# Designing a minibinder against a bacterial VRR-NUC domain-containing protein

The target is a bacterial VRR-NUC domain-containing protein.

Target sequence: MAKQERLTEERVQINIVDYLKLQYPSALYTATMGGQFQRHYSQRLKAKRTGYLKGVSDLLIFEPNETYYGLFIELKKDKKSYPTKEQKIFIENALKRGYYAICCKGFDHCREIIDKYFNNEL

Starting binder sequence: SDIRYMGPYDNVDEEGNEVVAALVRMPESWVPDLEARLRAVFGPALSMKKLRGGIVIVSVLLPPDQPVEDLERRLDDAARAALAAIDRKYQ

This is the structural model for those sequences.
Amino acid sequence: MAKQERLTEERVQINIVDYLKLQYPSALYTATMGGQFQRHYSQRLKAKRTGYLKGVSDLLIFEPNETYYGLFIELKKDKKSYPTKEQKIFIENALKRGYYAICCKGFDHCREIIDKYFNNEL
Amino acid sequence: SDIRYMGPYDNVDEEGNEVVAALVRMPESWVPDLEARLRAVFGPALSMKKLRGGIVIVSVLLPPDQPVEDLERRLDDAARAALAAIDRKYQ
């Protein structure tokens, strides 16, 4: 039957990180892991008190290009997945501050955005 | 080395089909040789897409009844053999 959506999104992100290692090996970036470990009230409270921002994008790339200070990617496994309200708010706030921020759907879309970003074509 | 290889991994192509893919960086003039060698193994199931920076995505359609792990192993074996042969050829 249908595949687990969390596992599929995780696999796409793994492949994107592998692509970054291959194509942009000196780039500074990190994943965020906040939502994965916040199932209990105490974990959610601790994350909030230590500065976790609900809706933060999955991948934060801290390489400036000619136009933007960095690239933030909310990653979805396919075209049928959509960002939450908090994820949209984070994207909007990042854009206002001179970062490029976008929801990418699938490996090929995300890879294309990354390539365009690094080649100043966004 | 002039050749870098990452993979294999699962993917979905533009038409929604399940594939197994790999990433190869090599001089652009060597790409037709890679394509010919992999086409000999995978026939029409093979597709290749050129990216910036001398990277190509190699993809093989996943047959409906084949476990993905088996195709991953087949692609990995074929790609590594082809890349080794190409590396020797262009020394």

All structures and effects described here are unverified predictions from a structural model, not measurements.

## The binder's sheet and the target's helices

The first variant changed binder isoleucine 55 to aspartate, on a strand where the isoleucine lay against target Leu22 and Gln23. The swap appeared to impair predicted binding, and the model could not place the binder reliably. A carboxylate beside a leucine probably gives up water without finding a partner.

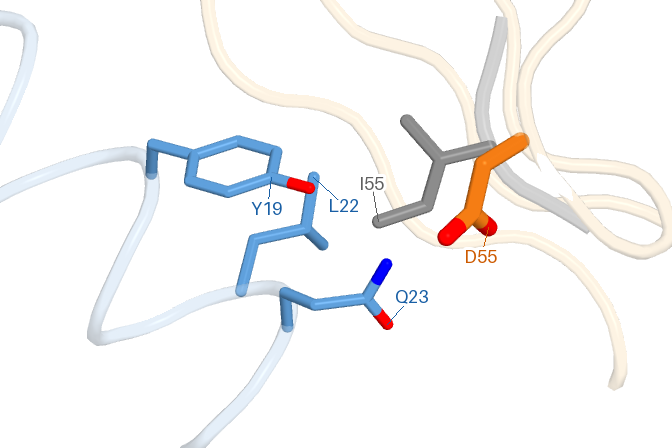
Isoleucine 55 to aspartate, overlaid on the parent's pose near target Tyr19, Leu22 and Gln23, with the old side chain gray, the new one orange and target residues blue. The close-ups each come from a single predicted structure, whose polar contacts are dashed; the description keeps to bonds found in a majority of the models.

Next came tyrosine 9 to arginine with arginine 25 to methionine. Binder Tyr9 had rested on target Asn15 and Phe107, while Arg25 hydrogen-bonded to target Gln23 and the Leu22 backbone. This form was predicted to perform worse than the parent, with no dependable pose. Losing either the aromatic ring or the hydrogen bond donor could explain it.

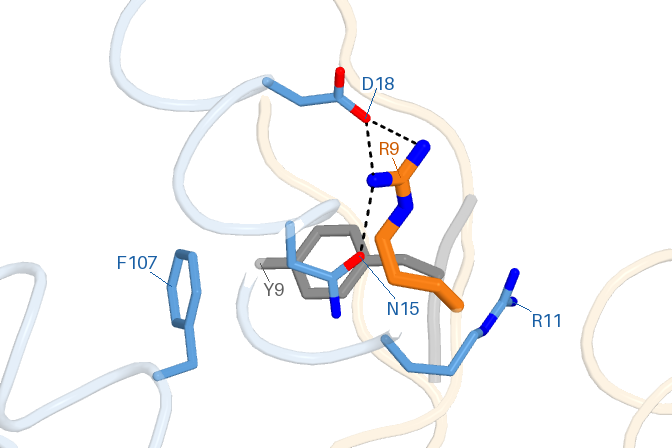
Tyrosine 9 to arginine, with target Arg11, Asn15, Asp18 and Phe107.

Another variant paired arginine 4 to lysine with arginine 52 to histidine. Binder Arg4 had leaned on target Leu22. Arg52 had touched target Asn119, formed a salt bridge with Glu121 and hydrogen-bonded through its backbone to Gln23. Modeled binding stayed about level, so the parent was retained. Lys4 still reached Leu22. His52 kept the backbone bond, met target Gln23 and Asp115, and hydrogen-bonded to Tyr24, perhaps offsetting the lost salt bridge.

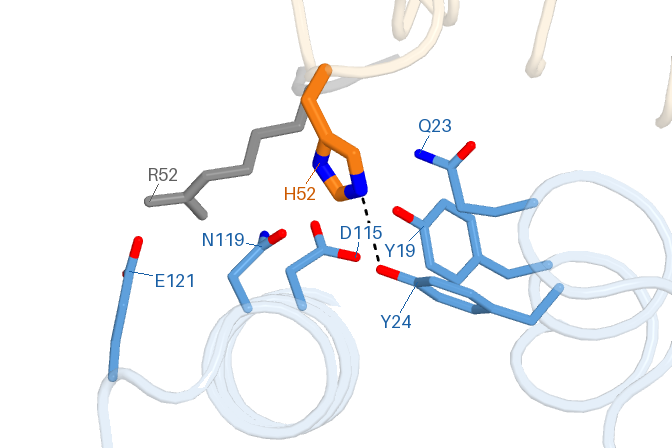
Arginine 52 to histidine, with target Gln23, Tyr24, Asp115, Asn119 and Glu121.

Valine 12 to glutamate was combined with isoleucine 55 to glutamine. Binder Val12 had only grazed target Asp108, and Ile55 lay against target Leu22 and Gln23. The pair greatly destabilized the predicted complex, leaving its arrangement uncertain. Repulsion from Asp108 and a polar amide beside Leu22 are both plausible causes.

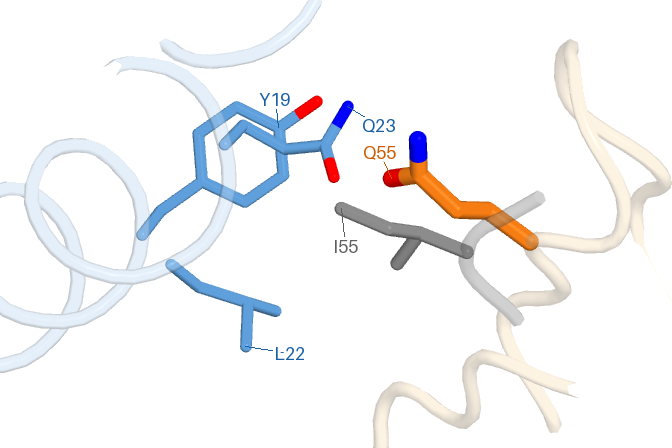
Isoleucine 55 to glutamine, with target Tyr19, Leu22 and Gln23.

Leucine 51 to glutamine altered a binder residue that sat against target Tyr19 and Arg111. The swap reduced computed binding, and no trustworthy pose emerged. Leucine's branched hydrocarbon likely fits the ring and the arginine's stem better than a flexible amide does.

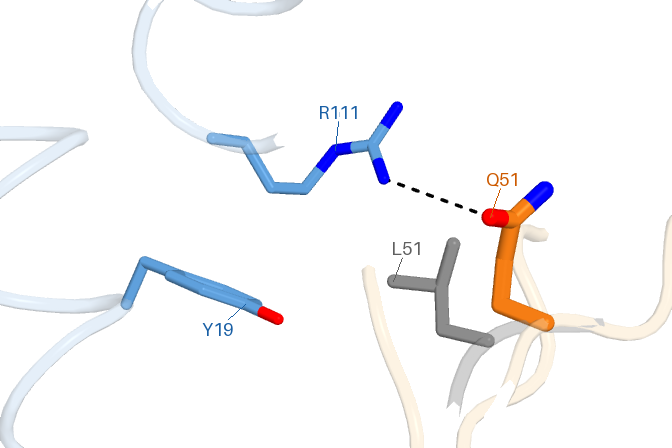
Leucine 51 to glutamine, with target Tyr19 and Arg111.

## The turn near target Gln23

Glycine 53 to tyrosine put a ring on a binder loop that had just brushed target Gln23. It amounted to a downgrade in predicted binding. Tyr53 hydrogen-bonded to target Asn119, and binder Met6 reached target Tyr19. However, binder Arg52 lost its backbone bond, Leu51 left Tyr19, and Glu18 lost its salt bridge to target Lys3. The bulk may have shifted the binder.

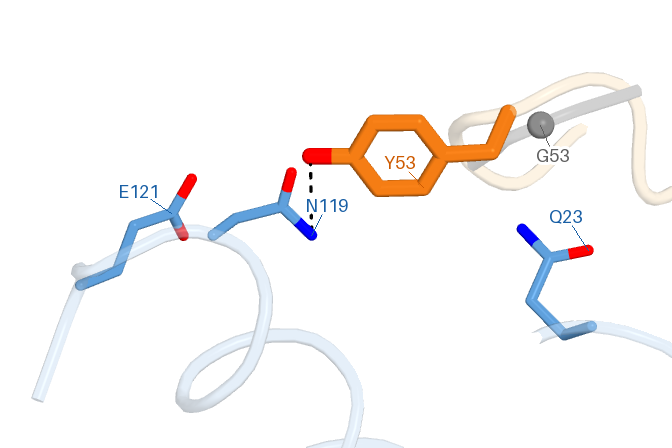
Glycine 53 to tyrosine, with target Gln23, Asn119 and Glu121.

Arginine 52 to proline replaced the binder side chain that reached target Asn119 and Glu121. It appeared to weaken modeled binding. The backbone bond to target Gln23 survived, but those side-chain contacts vanished, and binder Glu18 switched from target Lys3 to Arg6. Unlike histidine, proline apparently offered nothing in exchange.

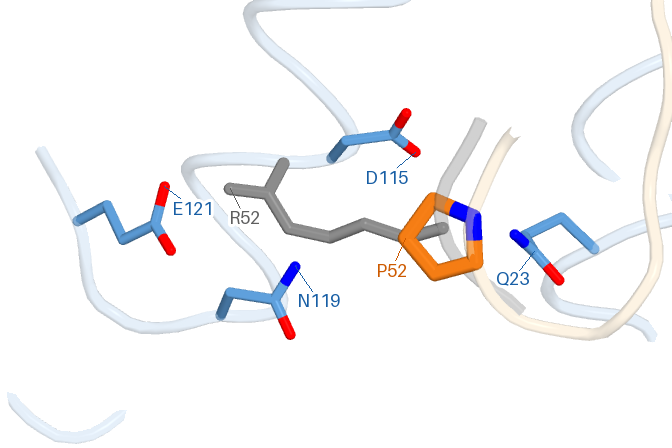
Arginine 52 to proline, with target Gln23, Asp115, Asn119 and Glu121.

Arginine 52 to proline was then joined by isoleucine 55 to proline, changing the binder residues on either side of the turn, both in contact with target Gln23. This form was predicted to do worse than the parent. Pro52 made no lasting contact, Pro55 touched only target Leu22, and binder Arg25 lost its bond to the Leu22 backbone. Prolines lack a backbone NH and may have distorted these strands.

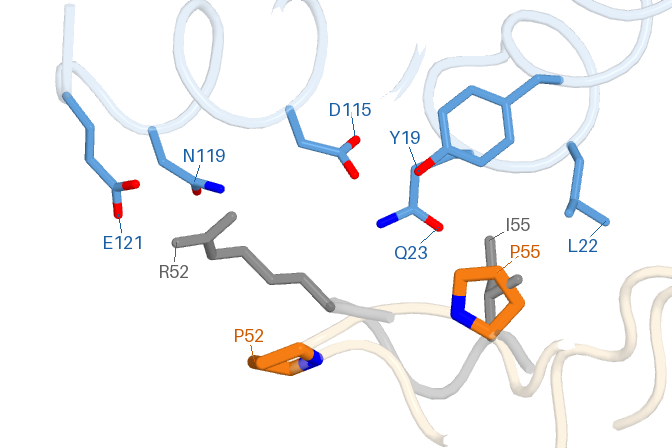
Isoleucine 55 to proline and arginine 52 to proline, with target Leu22, Gln23, Asn119 and Glu121.

## The target's N-terminal end

Glutamate 18 to tryptophan removed the binder's salt bridge with target Lys3. With it in place, predicted binding rose, and this variant became the parent. Trp18 spread across target Lys3, Gln4 and Leu7. Exposed salt bridges often contribute little, and the broad ring probably gained more by covering nonpolar surface.

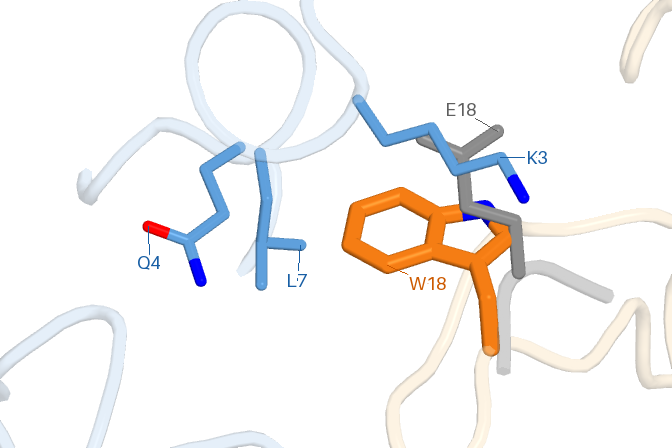
Glutamate 18 to tryptophan, with target Lys3, Gln4 and Leu7.

Proline 64 to threonine came with valine 68 to aspartate. Binder Pro64, in a loop, had no persistent target contact, whereas Val68, on a helix, lay against target Arg6. The swaps destabilized the modeled complex. Neither new residue engaged the target steadily, although binder Asp10 now touched Arg6. Lost nonpolar contact or a looser loop could be responsible.

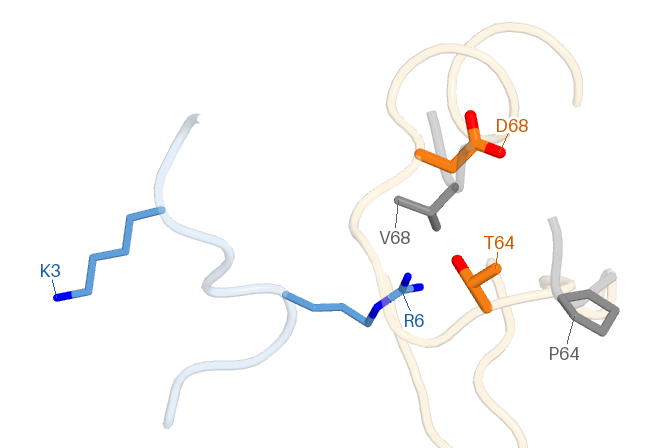
Valine 68 to aspartate and proline 64 to threonine, with target Lys3 and Arg6.

## Around target Tyr19 and Leu22

Leucine 51 to methionine revisited the binder position facing target Tyr19 and Arg111. It sharply reduced predicted binding, and the model settled on no reliable pose. Since methionine is also hydrophobic and, like glutamine, lacks leucine's forked hydrocarbon tip, shape seemed to matter here.

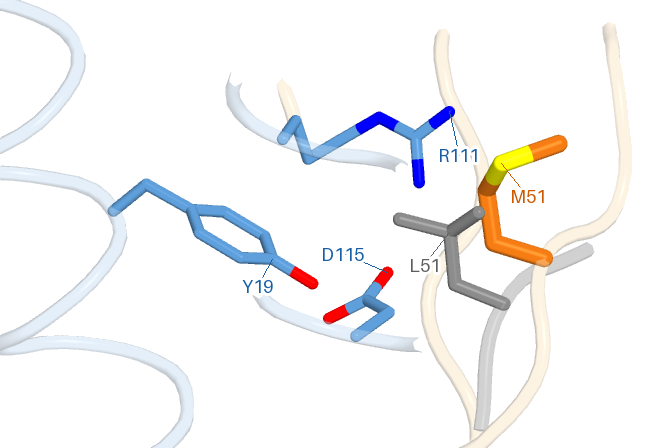
Leucine 51 to methionine, with target Tyr19, Arg111 and Asp115.

Arginine 4 to tyrosine accompanied isoleucine 55 to leucine; both old binder residues had touched target Leu22, and Ile55 also Gln23. Together they were a large downgrade in computed binding. Tyr4 stayed on Leu22, Leu55 lay against target Tyr19 and Gln23, and binder Asn11 lost its hydrogen bond to target Asp108. These modest changes do not explain so large a drop.

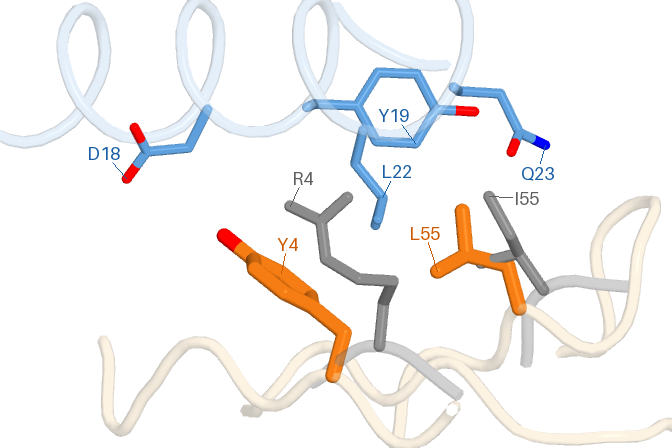
Isoleucine 55 to leucine and arginine 4 to tyrosine, with target Asp18, Tyr19, Leu22 and Gln23.

Leucine 23 to isoleucine reshaped a binder strand residue that, in this parent, touched target Tyr19. It appeared to enhance predicted binding and was carried forward alongside Trp18. Ile23 contacted target Tyr19, Leu22 and Phe107, and binder Met6 reached Tyr19, although binder Arg25 let go of Leu22 and Leu51 of Tyr19. Isoleucine's beta branch favors strands and probably filled this hydrophobic patch better.

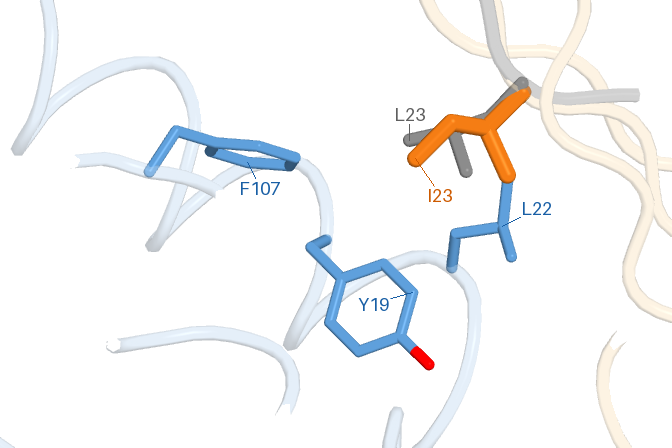
Leucine 23 to isoleucine, with target Tyr19, Leu22 and Phe107.

Arginine 4 to lysine returned with valine 12 to alanine. Binder Arg4 rested on target Leu22, and Val12 skimmed target Leu7 and Asp108. This form was predicted to perform far worse than the parent. Lys4 only grazed Leu22, while Ala12 kept the faint contacts. Binder Trp18 moved from target Leu7 to Arg6, and Leu62 left target Lys3. The binder may have shifted, though neither swap can be singled out.

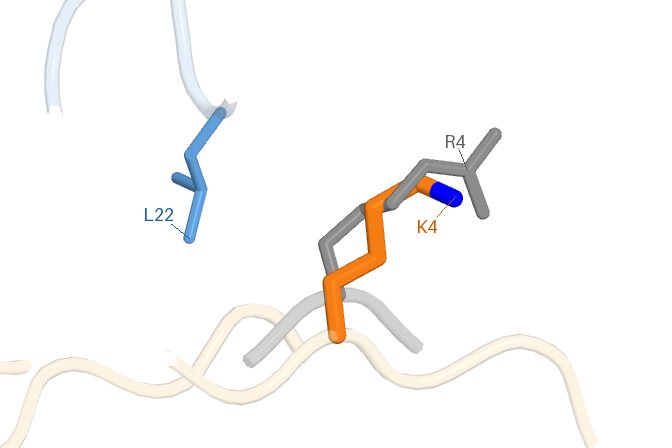
Arginine 4 to lysine, with target Leu22.

Arginine 4 to lysine was also tried with tyrosine 5 to valine. Binder Arg4 lay on target Leu22, which Tyr5 touched only lightly. Modeled binding fell steeply. Lys4 held its contact, but Val5 had none. Despite gains by binder Asp10 and Arg25, Met6 left target Tyr19, Ile57 left Arg111, and Glu72 lost its salt bridge to Arg6. Tyr5 may have supported the binder's own fold, but its effect was not isolated.

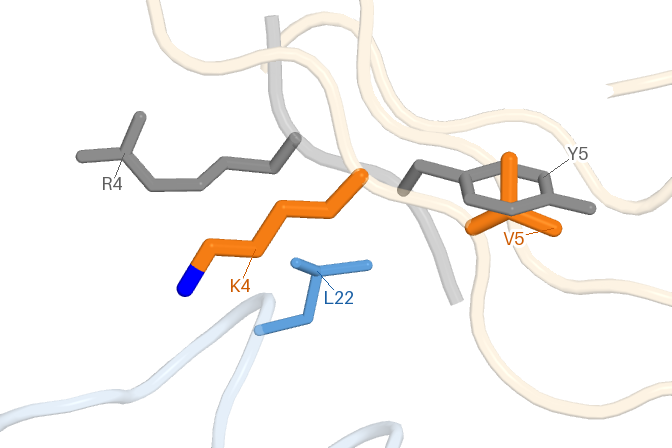
Arginine 4 to lysine and tyrosine 5 to valine, with target Leu22.

Arginine 4 to lysine was then paired with isoleucine 55 to alanine. In this parent, binder Arg4 touched target Leu22 and Ile55 touched Gln23. The pair stabilized the predicted complex and was kept. Lys4 stayed on Leu22, and Ala55 scarcely reached Gln23. Binder Arg25 regained Leu22, including the backbone hydrogen bond, and Leu51 regained target Tyr19. A small, uncharged residue may have let its neighbors settle closer, though neither swap was tested alone.

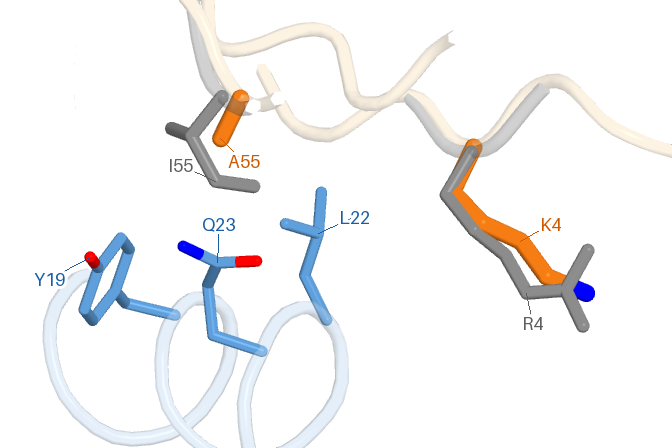
Arginine 4 to lysine and isoleucine 55 to alanine, with target Tyr19, Leu22 and Gln23.

## The whole interface

That variant was the best overall, carrying Lys4, Trp18, Ile23 and Ala55. It was predicted to bind far better than the starting design, with a confidently modeled interface.

Final binder sequence: SDIKYMGPYDNVDEEGNWVVAAIVRMPESWVPDLEARLRAVFGPALSMKKLRGGAVIVSVLLPPDQPVEDLERRLDDAARAALAAIDRKYQ

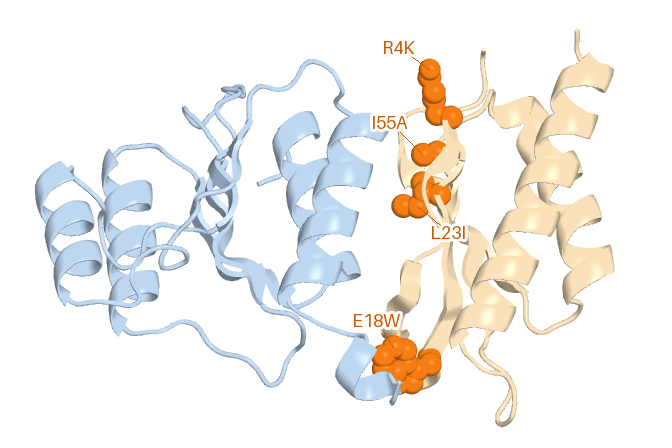
The final complex, with the target pale blue, the binder pale orange and side chains that differ from the start as orange spheres.

The predictions favored well-fitted nonpolar contact with target Tyr19, Leu22 and Phe107, supplied by binder Met6, Tyr9, Ile23 and Leu51. Shape counted: isoleucine did better than leucine at 23, while leucine did better than glutamine or methionine at 51. Near target Lys3, the model preferred a large aromatic at binder position 18 to a salt bridge. Lys4 with Ala55 suited the Leu22 and Gln23 edge, although lysine's results varied with the accompanying swap.

Polar contacts framed this center. Binder Arg25 hydrogen-bonded to the target's Leu22 backbone, Asn11 to Asp108, and the Arg52 backbone to Gln23. Position 52 accepted a polar side chain able to reach the target, either arginine or, alongside Lys4, histidine. Binder Asp10, Glu69 and Glu72 surrounded target Arg6 with negative charge, with Val68 resting beside it.

The predictions argued against aspartate at binder position 55, proline at 52, a bulky ring at 53 and replacing Leu51. Swaps at Tyr5, Tyr9, Val12, Arg25, Pro64 and Val68 came only in pairs that fared worse, so they call for caution without assigning blame to any one position.